The binder covers a surface of the SUKH-3 immunity protein, from a Saccharopolyspora toxin-antitoxin system, that is built mainly from strands and loops. It includes hydrophobic and aromatic side chains, a patch of small residues, and several acidic groups. All structures and binding effects described here are computed, and none has been measured in an experiment.

Target sequence: MTAPTFPADTLDSEGGPAWISDLGAEDPHQLVHLVRDLQPLEALEVLGAKLRHVRPCTLPPERSDEHTSLPRTALGDVECSAVLLAGRIGGWTFVLDDAGMTSEVSGVDGALVDPAVALSRTGGSALTLANNFSGPSCGLVFAEHGEEVLWTNSDDLDGIAPELEGRLKDAVEAAGIVEQDYLDPGERDPEAVIRMGCALAGITSWTSADVRGADLVMLPFG

Starting sequence of the 63-residue minibinder: MYEYEVRVAVGKETREYTVPIEPDPGLTDDPDKFFDALQLAREVADEIKKANNVRFAHVFRIA

A model of the two together, with the target as the first chain:
């Protein structure tokens, strides 16, 4: 069987999954966490959220301005460092962090660990997409069962594919990343990293409408 | 004293930096203290990106 591809109507004009770009960020950092087999409240708790502040969310039609995420627009006039939006579609929970604040998560022995690693201890498989819209750049950490499996980013995609096998290689191919001469010197393709992350999760067909229609919760964080 | 790892990819090599950040002395385990420290770590990460001629750095707290 071939790896799934991204239907054209799931991508924005830059080639990124539209459901992520439509949610936006509060300049310039955004984290998107994906985890299998955890519920949204469980994922939020792993990320350090205080669940007493969680509320349901209906996303507005558009952001209040280009520097405000959809979840932050929905939250309104609440002071916070970030807004976390969470929902579940199929077997995957997503958490969007509109300012990238969920980068400090306690590990088993009290030491801090990467969020994807922490999420994967209970959910099995997890990943974090770290967007920097001012670069632009994007990084991906994929973890399983509490261990980092893959770290990659938009600065050098040419070298990743030759050493990957199985579902990791399938995700690289689904993202359209080729093994040789993918990027000219100085070029970057952060959208390919985002596509690769979504392909690893098997969510190449999610649309903005799917996300808007999910049972969403949000909270002010910080 | 907080410590952040800053990780960059230069070609096929991963370079890792430990970045110490002294949080605001008036704060304790307040989430706002974490936000301020992370922003400082990201400023250091920007210098690391420039030094390595890259656009991405993975930044996360390790202590």

The binder's helix lies against target M101 and its neighbors, and the following loop meets target S137 and D155. Its strands face target W151, with the third also reaching E104 and D114. Each design is made from the best design so far and compared with it. Mutations always refer to the binder.

Design 1, K12R/V54I, ranks far worse than the start. Both positions are in loops, where K12 rests against target G159 and V54 against target D155. The substitutions are conservative, yet the variant cannot be placed reliably on the target, so its contacts offer no explanation.

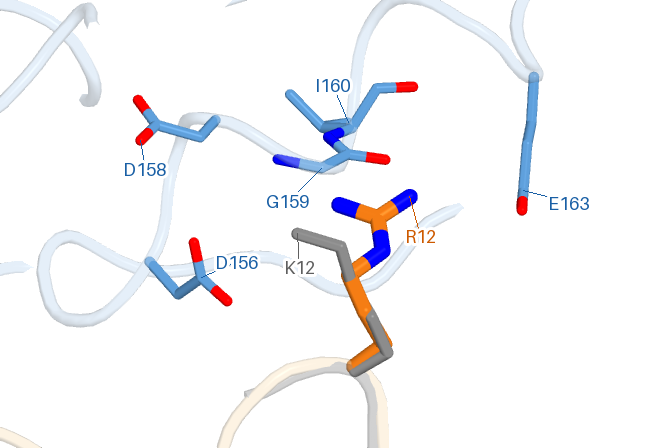
K12R laid onto the earlier pose near target G159 and E163, with the old side chain gray, the new one orange and target residues blue. In every panel, a dashed line is a polar contact in that particular model; the discussion ignores those that don't recur across predictions.

Design 2, Y4M/H58L, is predicted to be very harmful. Binder Y4 only grazes target E104, whereas H58, in the third strand, hydrogen-bonds to target D114 and lies against V141 and W151. No dependable binding mode emerges. Leucine's inability to form that hydrogen bond is a plausible cause, although Y4M may contribute.

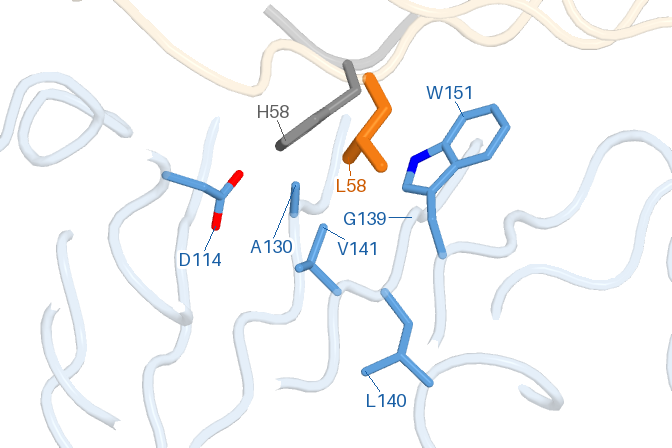
H58L laid onto the earlier pose, beside target D114, V141 and W151.

Design 3, P31F/F60Q, ranks far better. In the helix, P31 contacts only target G222, while F31 extends to S81, M101 and F221 as well. In the third strand, F60 skims target S103, V113 and D114, and Q60 settles against D114. Binder H58 loses its contact with target V141. An aromatic ring probably suits the hydrophobic patch and an amide the acidic one, but their contributions cannot be separated. Both mutations are carried forward.

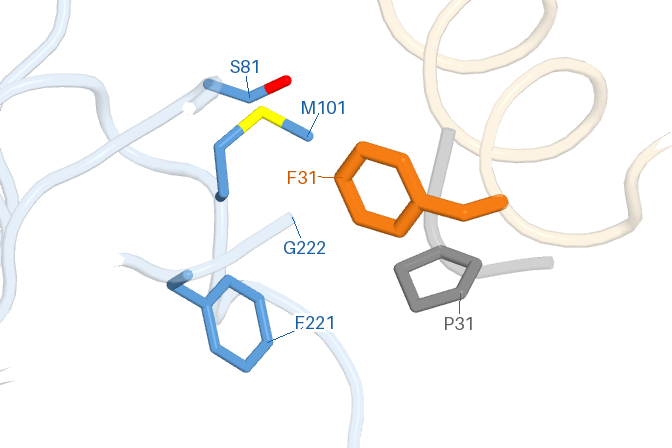
P31F with target S81, M101, F221 and G222.

With design 4, E5L/Q60R, the modelled interface improves. Where Q60 simply rests on target D114, R60 forms a salt bridge with it, lies along E104 and V113, and hydrogen-bonds to the L112 backbone. Binder R61 also gains a backbone hydrogen bond to target E104. A long cationic side chain appears well matched to this acidic region. Position 5, in the first strand, has no lasting target contact either way, though an indirect effect is possible. Both mutations are kept, making this the best design so far.

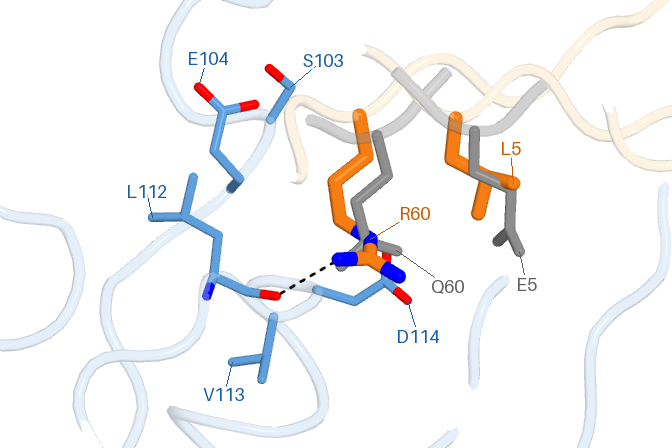
Q60R and E5L, with target E104, L112, V113 and D114.

Design 5, A9L/F35S, ranks about level with design 4. On the first strand, L9 retains alanine's contacts with target W151 and D156 and adds T152 and N153. In the helix, S35 gives up most of phenylalanine's packing against target S81 and M101. Gains elsewhere include a salt bridge from binder R7 to target D114. These changes may offset one another, and neither mutation is kept.

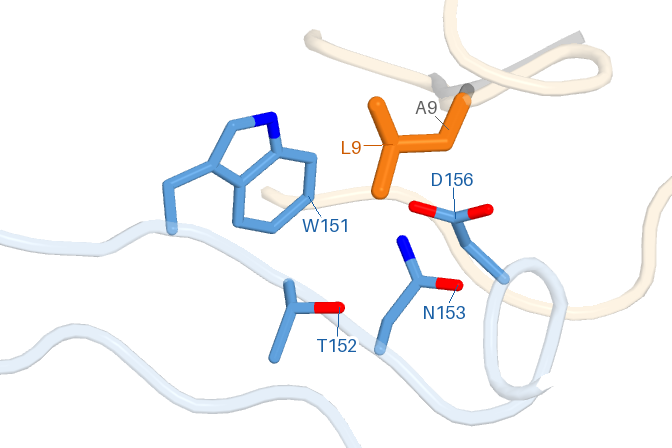
A9L with target W151, T152, N153 and D156.

Design 6, F56Y/R61M, is computed to be strongly unfavorable. Loop residue F56 lies across target A130, S137, C138, G139 and N153, with a backbone hydrogen bond to D155, whereas Y56 retains only the S137 contact. In the third strand, M61 preserves arginine's packing and backbone hydrogen bond but loses the salt bridge to target E104. Binder F31 also parts from target F221. The added hydroxyl may fit poorly, and the lost charge may compound the effect.

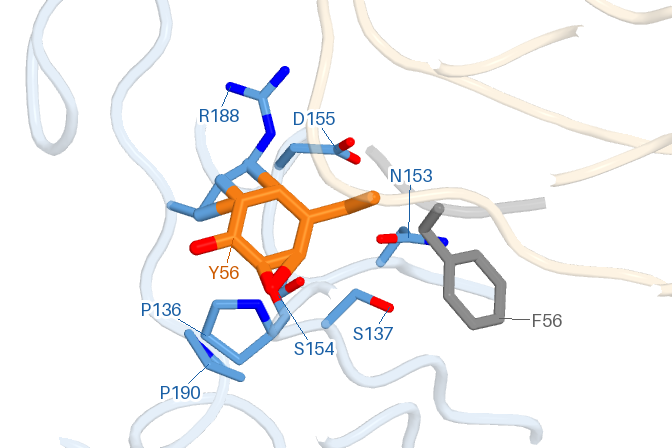
F56Y with target S137, N153 and D155.

Design 7, N53W/R61L, is expected to hurt considerably. Loop residue N53 only brushes target R188, while R61 lies against target E104 and L112 and pairs with the E104 charge. The variant has no reliable bound arrangement. Leucine cannot supply the salt bridge, and a bulky tryptophan could also disturb the loop.

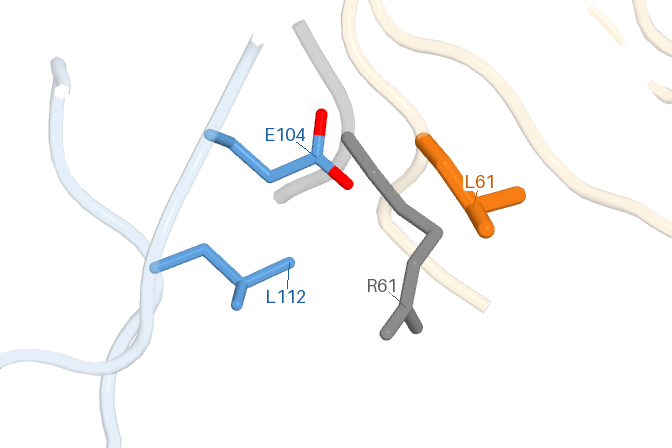
R61L with target E104 and L112.

In design 8, F34N/L38D, the modelled interface deteriorates sharply. Helix position 34 has no steady contact in either design 4 or this variant. L38, however, packs against target M101, and D38 instead puts a negative charge near target E104. Binder R42 loses its hydrogen bonds to the target backbone at A99 and G100, and binder F35 leaves target S81. Trading hydrophobic packing for repulsion probably unsettles the helix, although F34N could also affect the fold.

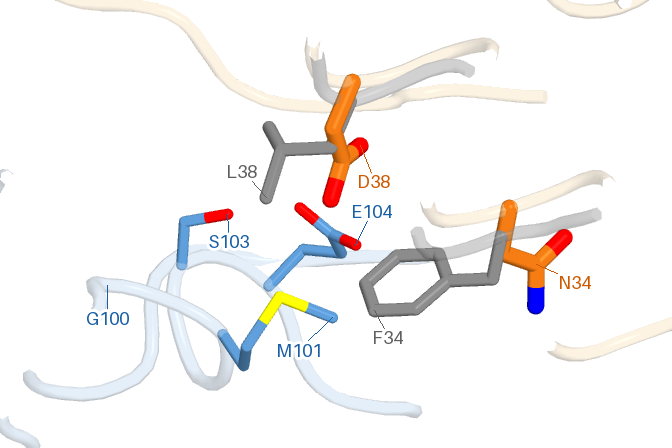
L38D and F34N, with target G100, M101 and E104.

Design 9, N53W/R61S, ranks far worse. Serine is too short and lacks the charge to reproduce the interactions of R61 with target E104 and L112, and no trustworthy pose is obtained. Because N53W is shared with design 7, the tryptophan remains an equally possible cause.

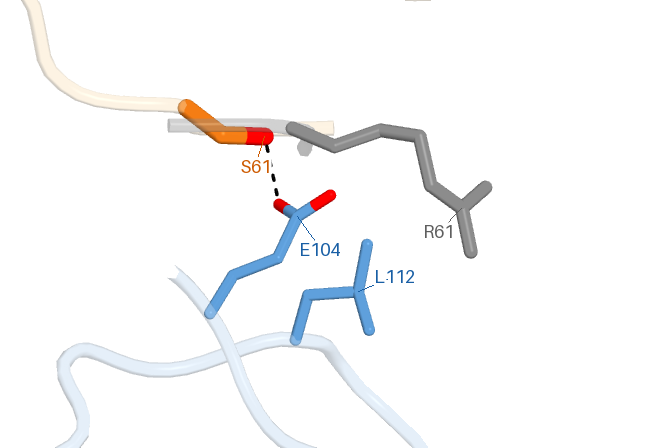
R61S with target E104 and L112.

Design 10, R42M/A63K, is predicted to be harmful. In the helix, M42 still lies against target H29 but cannot donate arginine's hydrogen bonds to the backbone of A99 and G100. The binder's terminal residue only grazes target L112, whether alanine or lysine. The lost hydrogen bonds seem the likelier cause, and a new salt bridge between binder R7 and target D114 does not compensate.

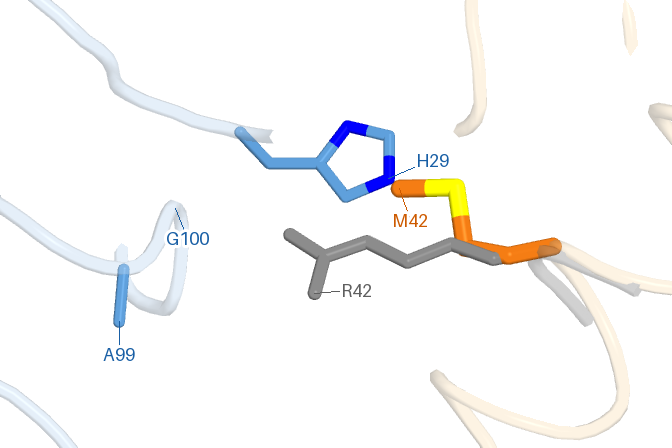
R42M with target H29, A99 and G100.

For design 11, F56K/R61K, the computed effect is very unfavorable. The binder is left without a well-defined position. K56 replaces the ring covering the uncharged patch around target G139 with a flexible, charged chain, which is probably costly to bury. K61 retains a positive charge but may not match arginine's geometry at target E104.

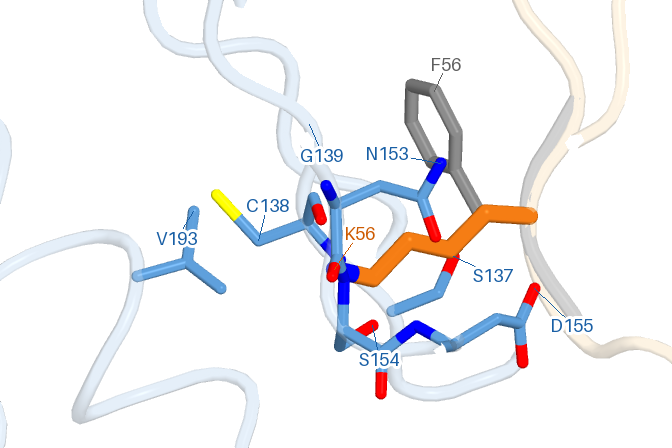
F56K laid onto the earlier pose, near target S137, G139 and N153.

Design 12, F35I/V59I, is predicted to be harmless, leaving the ranking about the same. I35 contacts target S81 and M101 as phenylalanine does, suggesting that this site does not require an aromatic ring. Position 59, in the third strand, stays in marginal contact with target S103. Design 4 remains the best design so far.

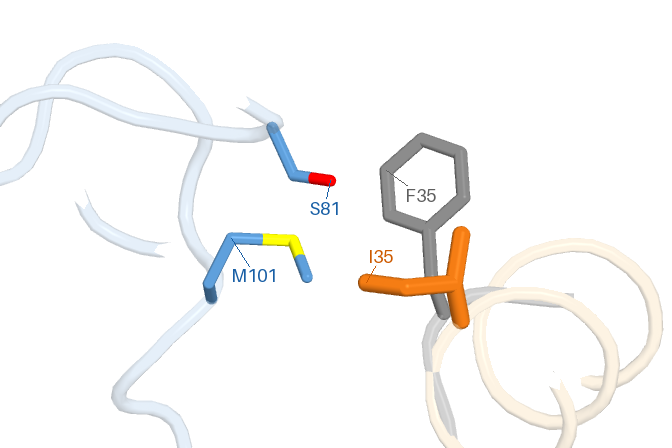
F35I with target S81 and M101.

Design 13, K12H/F34E, is expected to hurt greatly. In design 4, binder K12 forms a salt bridge with target E163, which a mostly neutral histidine is unlikely to maintain. F34 has no stable target contact, but glutamate there could disturb the binder's own packing or be repelled by the acidic surface. With no reliable pose, these possibilities remain unresolved.

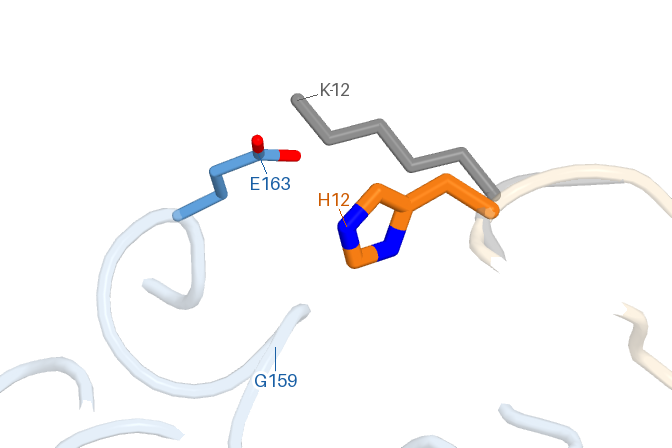
K12H laid onto the earlier pose, beside target G159 and E163.

Design 14, G11Y/T14E, is computed to be neutral. Loop residue G11 lightly touches target D156, while Y11 finds no steady partner. On the second strand, E14 rests more fully against target W151 than threonine does, and binder K12 gains contact with target G159. The extra packing brings no evident benefit, and the pair is not retained.

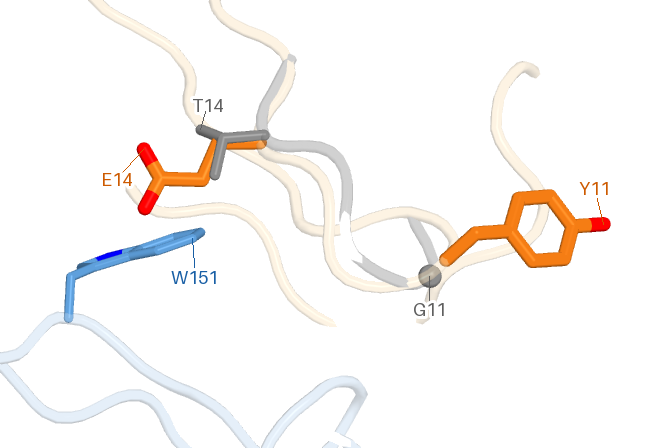
T14E and G11Y, with target W151.

With design 15, R42V/F56M, the ranking falls steeply. Valine cannot make the hydrogen bonds from R42 to target A99 and G100, and methionine lacks the flat face that F56 presents to target S137, C138 and G139. The complex is not confidently modelled. Hydrophobicity alone may be insufficient at position 56, though R42V could account for much of the loss.

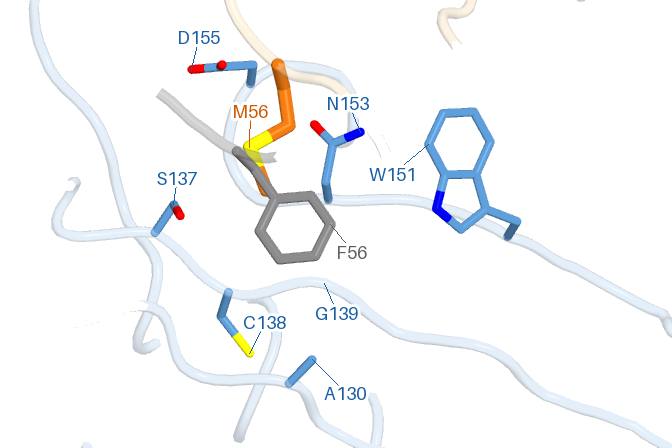
F56M with target A130, S137, C138, G139 and N153.

Design 16, F35L/A63L, is expected neither to help nor to hurt. L35 maintains the packing against target S81 and M101, and L63 remains at the fringe of target L112. Binder R61 loses its salt bridge to target E104 without an overall penalty, so that bridge alone may not explain the other results at position 61. Neither mutation is carried forward.

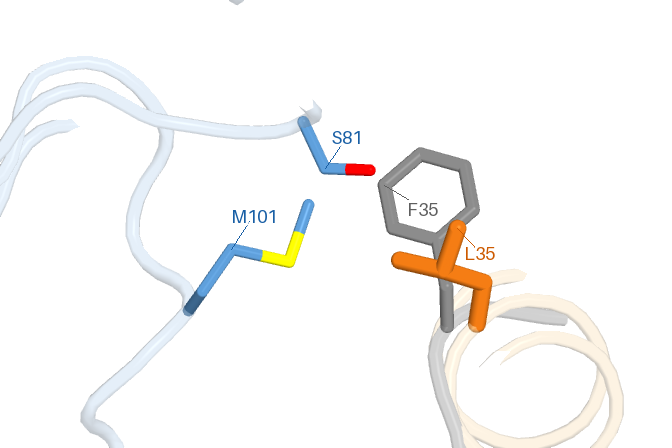
F35L with target S81 and M101.

In design 17, N53Q/R61V, the modelled interface deteriorates markedly. Q53 loses asparagine's faint contact with target R188, and V61 keeps none of arginine's interactions with target E104 and L112, including the backbone hydrogen bond. Disengagement of this part of the third strand is a reasonable explanation, although a structural role for binder N53 cannot be excluded.

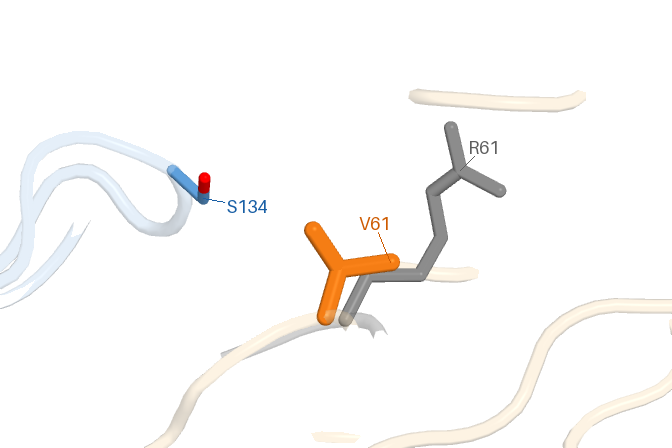
R61V, with the old binder laid onto the new pose and target S134 drawn.

Design 18, K49M/F56R, is predicted to be highly harmful. Helix residue K49 has only a glancing contact with target N132, whereas F56 covers the patch around target G139. No convincing bound pose results. As with lysine at position 56, a charged side chain probably suits this patch poorly, even with target D155 nearby, but K49M is not tested alone.

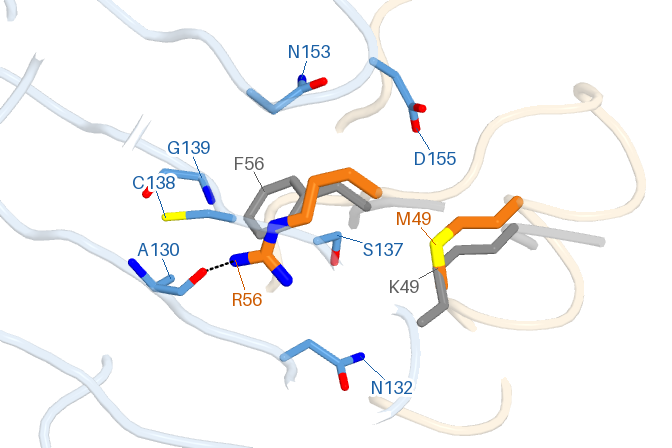
F56R and K49M, with target N132, G139, N153 and D155.

The best design overall is design 4, which carries E5L/P31F/F60R relative to the start. It ranks far better than the starting design, and its interface is predicted with confidence.

Final sequence: MYEYLVRVAVGKETREYTVPIEPDPGLTDDFDKFFDALQLAREVADEIKKANNVRFAHVRRIA

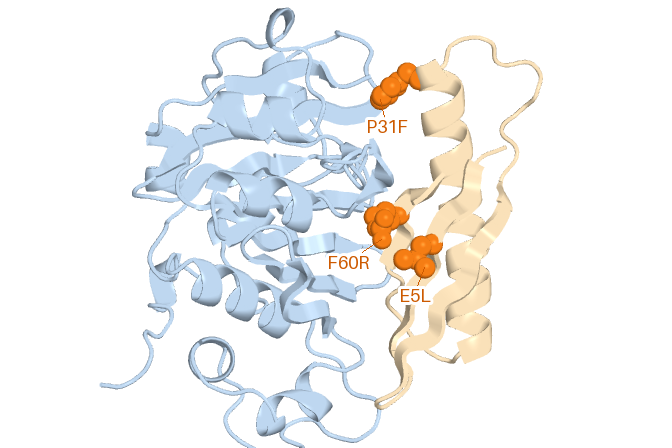
The whole final complex, with the target pale blue, the binder pale orange and the side chains of E5L/P31F/F60R as orange spheres.

The predictions favor a binder that combines hydrophobic packing with polar contacts to the target's acids and backbone. On the helix, they favor a large hydrophobic residue such as F31 against target M101 and F221, L38 against M101, and R42 donating hydrogen bonds to the target backbone. Binder position 35 is more permissive, accepting isoleucine or leucine, and serine alongside A9L. In the following loop, F56 is preferred over the small residues around target G139. On the third strand, the favored set is H58 at target D114 and W151, R60 at target D114, and R61 at target E104 and L112.

The predictions disfavor designs that put an acid at binder position 38, replace F56 with tyrosine, methionine or a basic residue, or remove R42, H58 or R61. Every design altering binder K12, F34, N53 or V54 also ranks far worse, so these positions warrant caution. Because all mutations come in pairs, each preference for a single position remains an inference.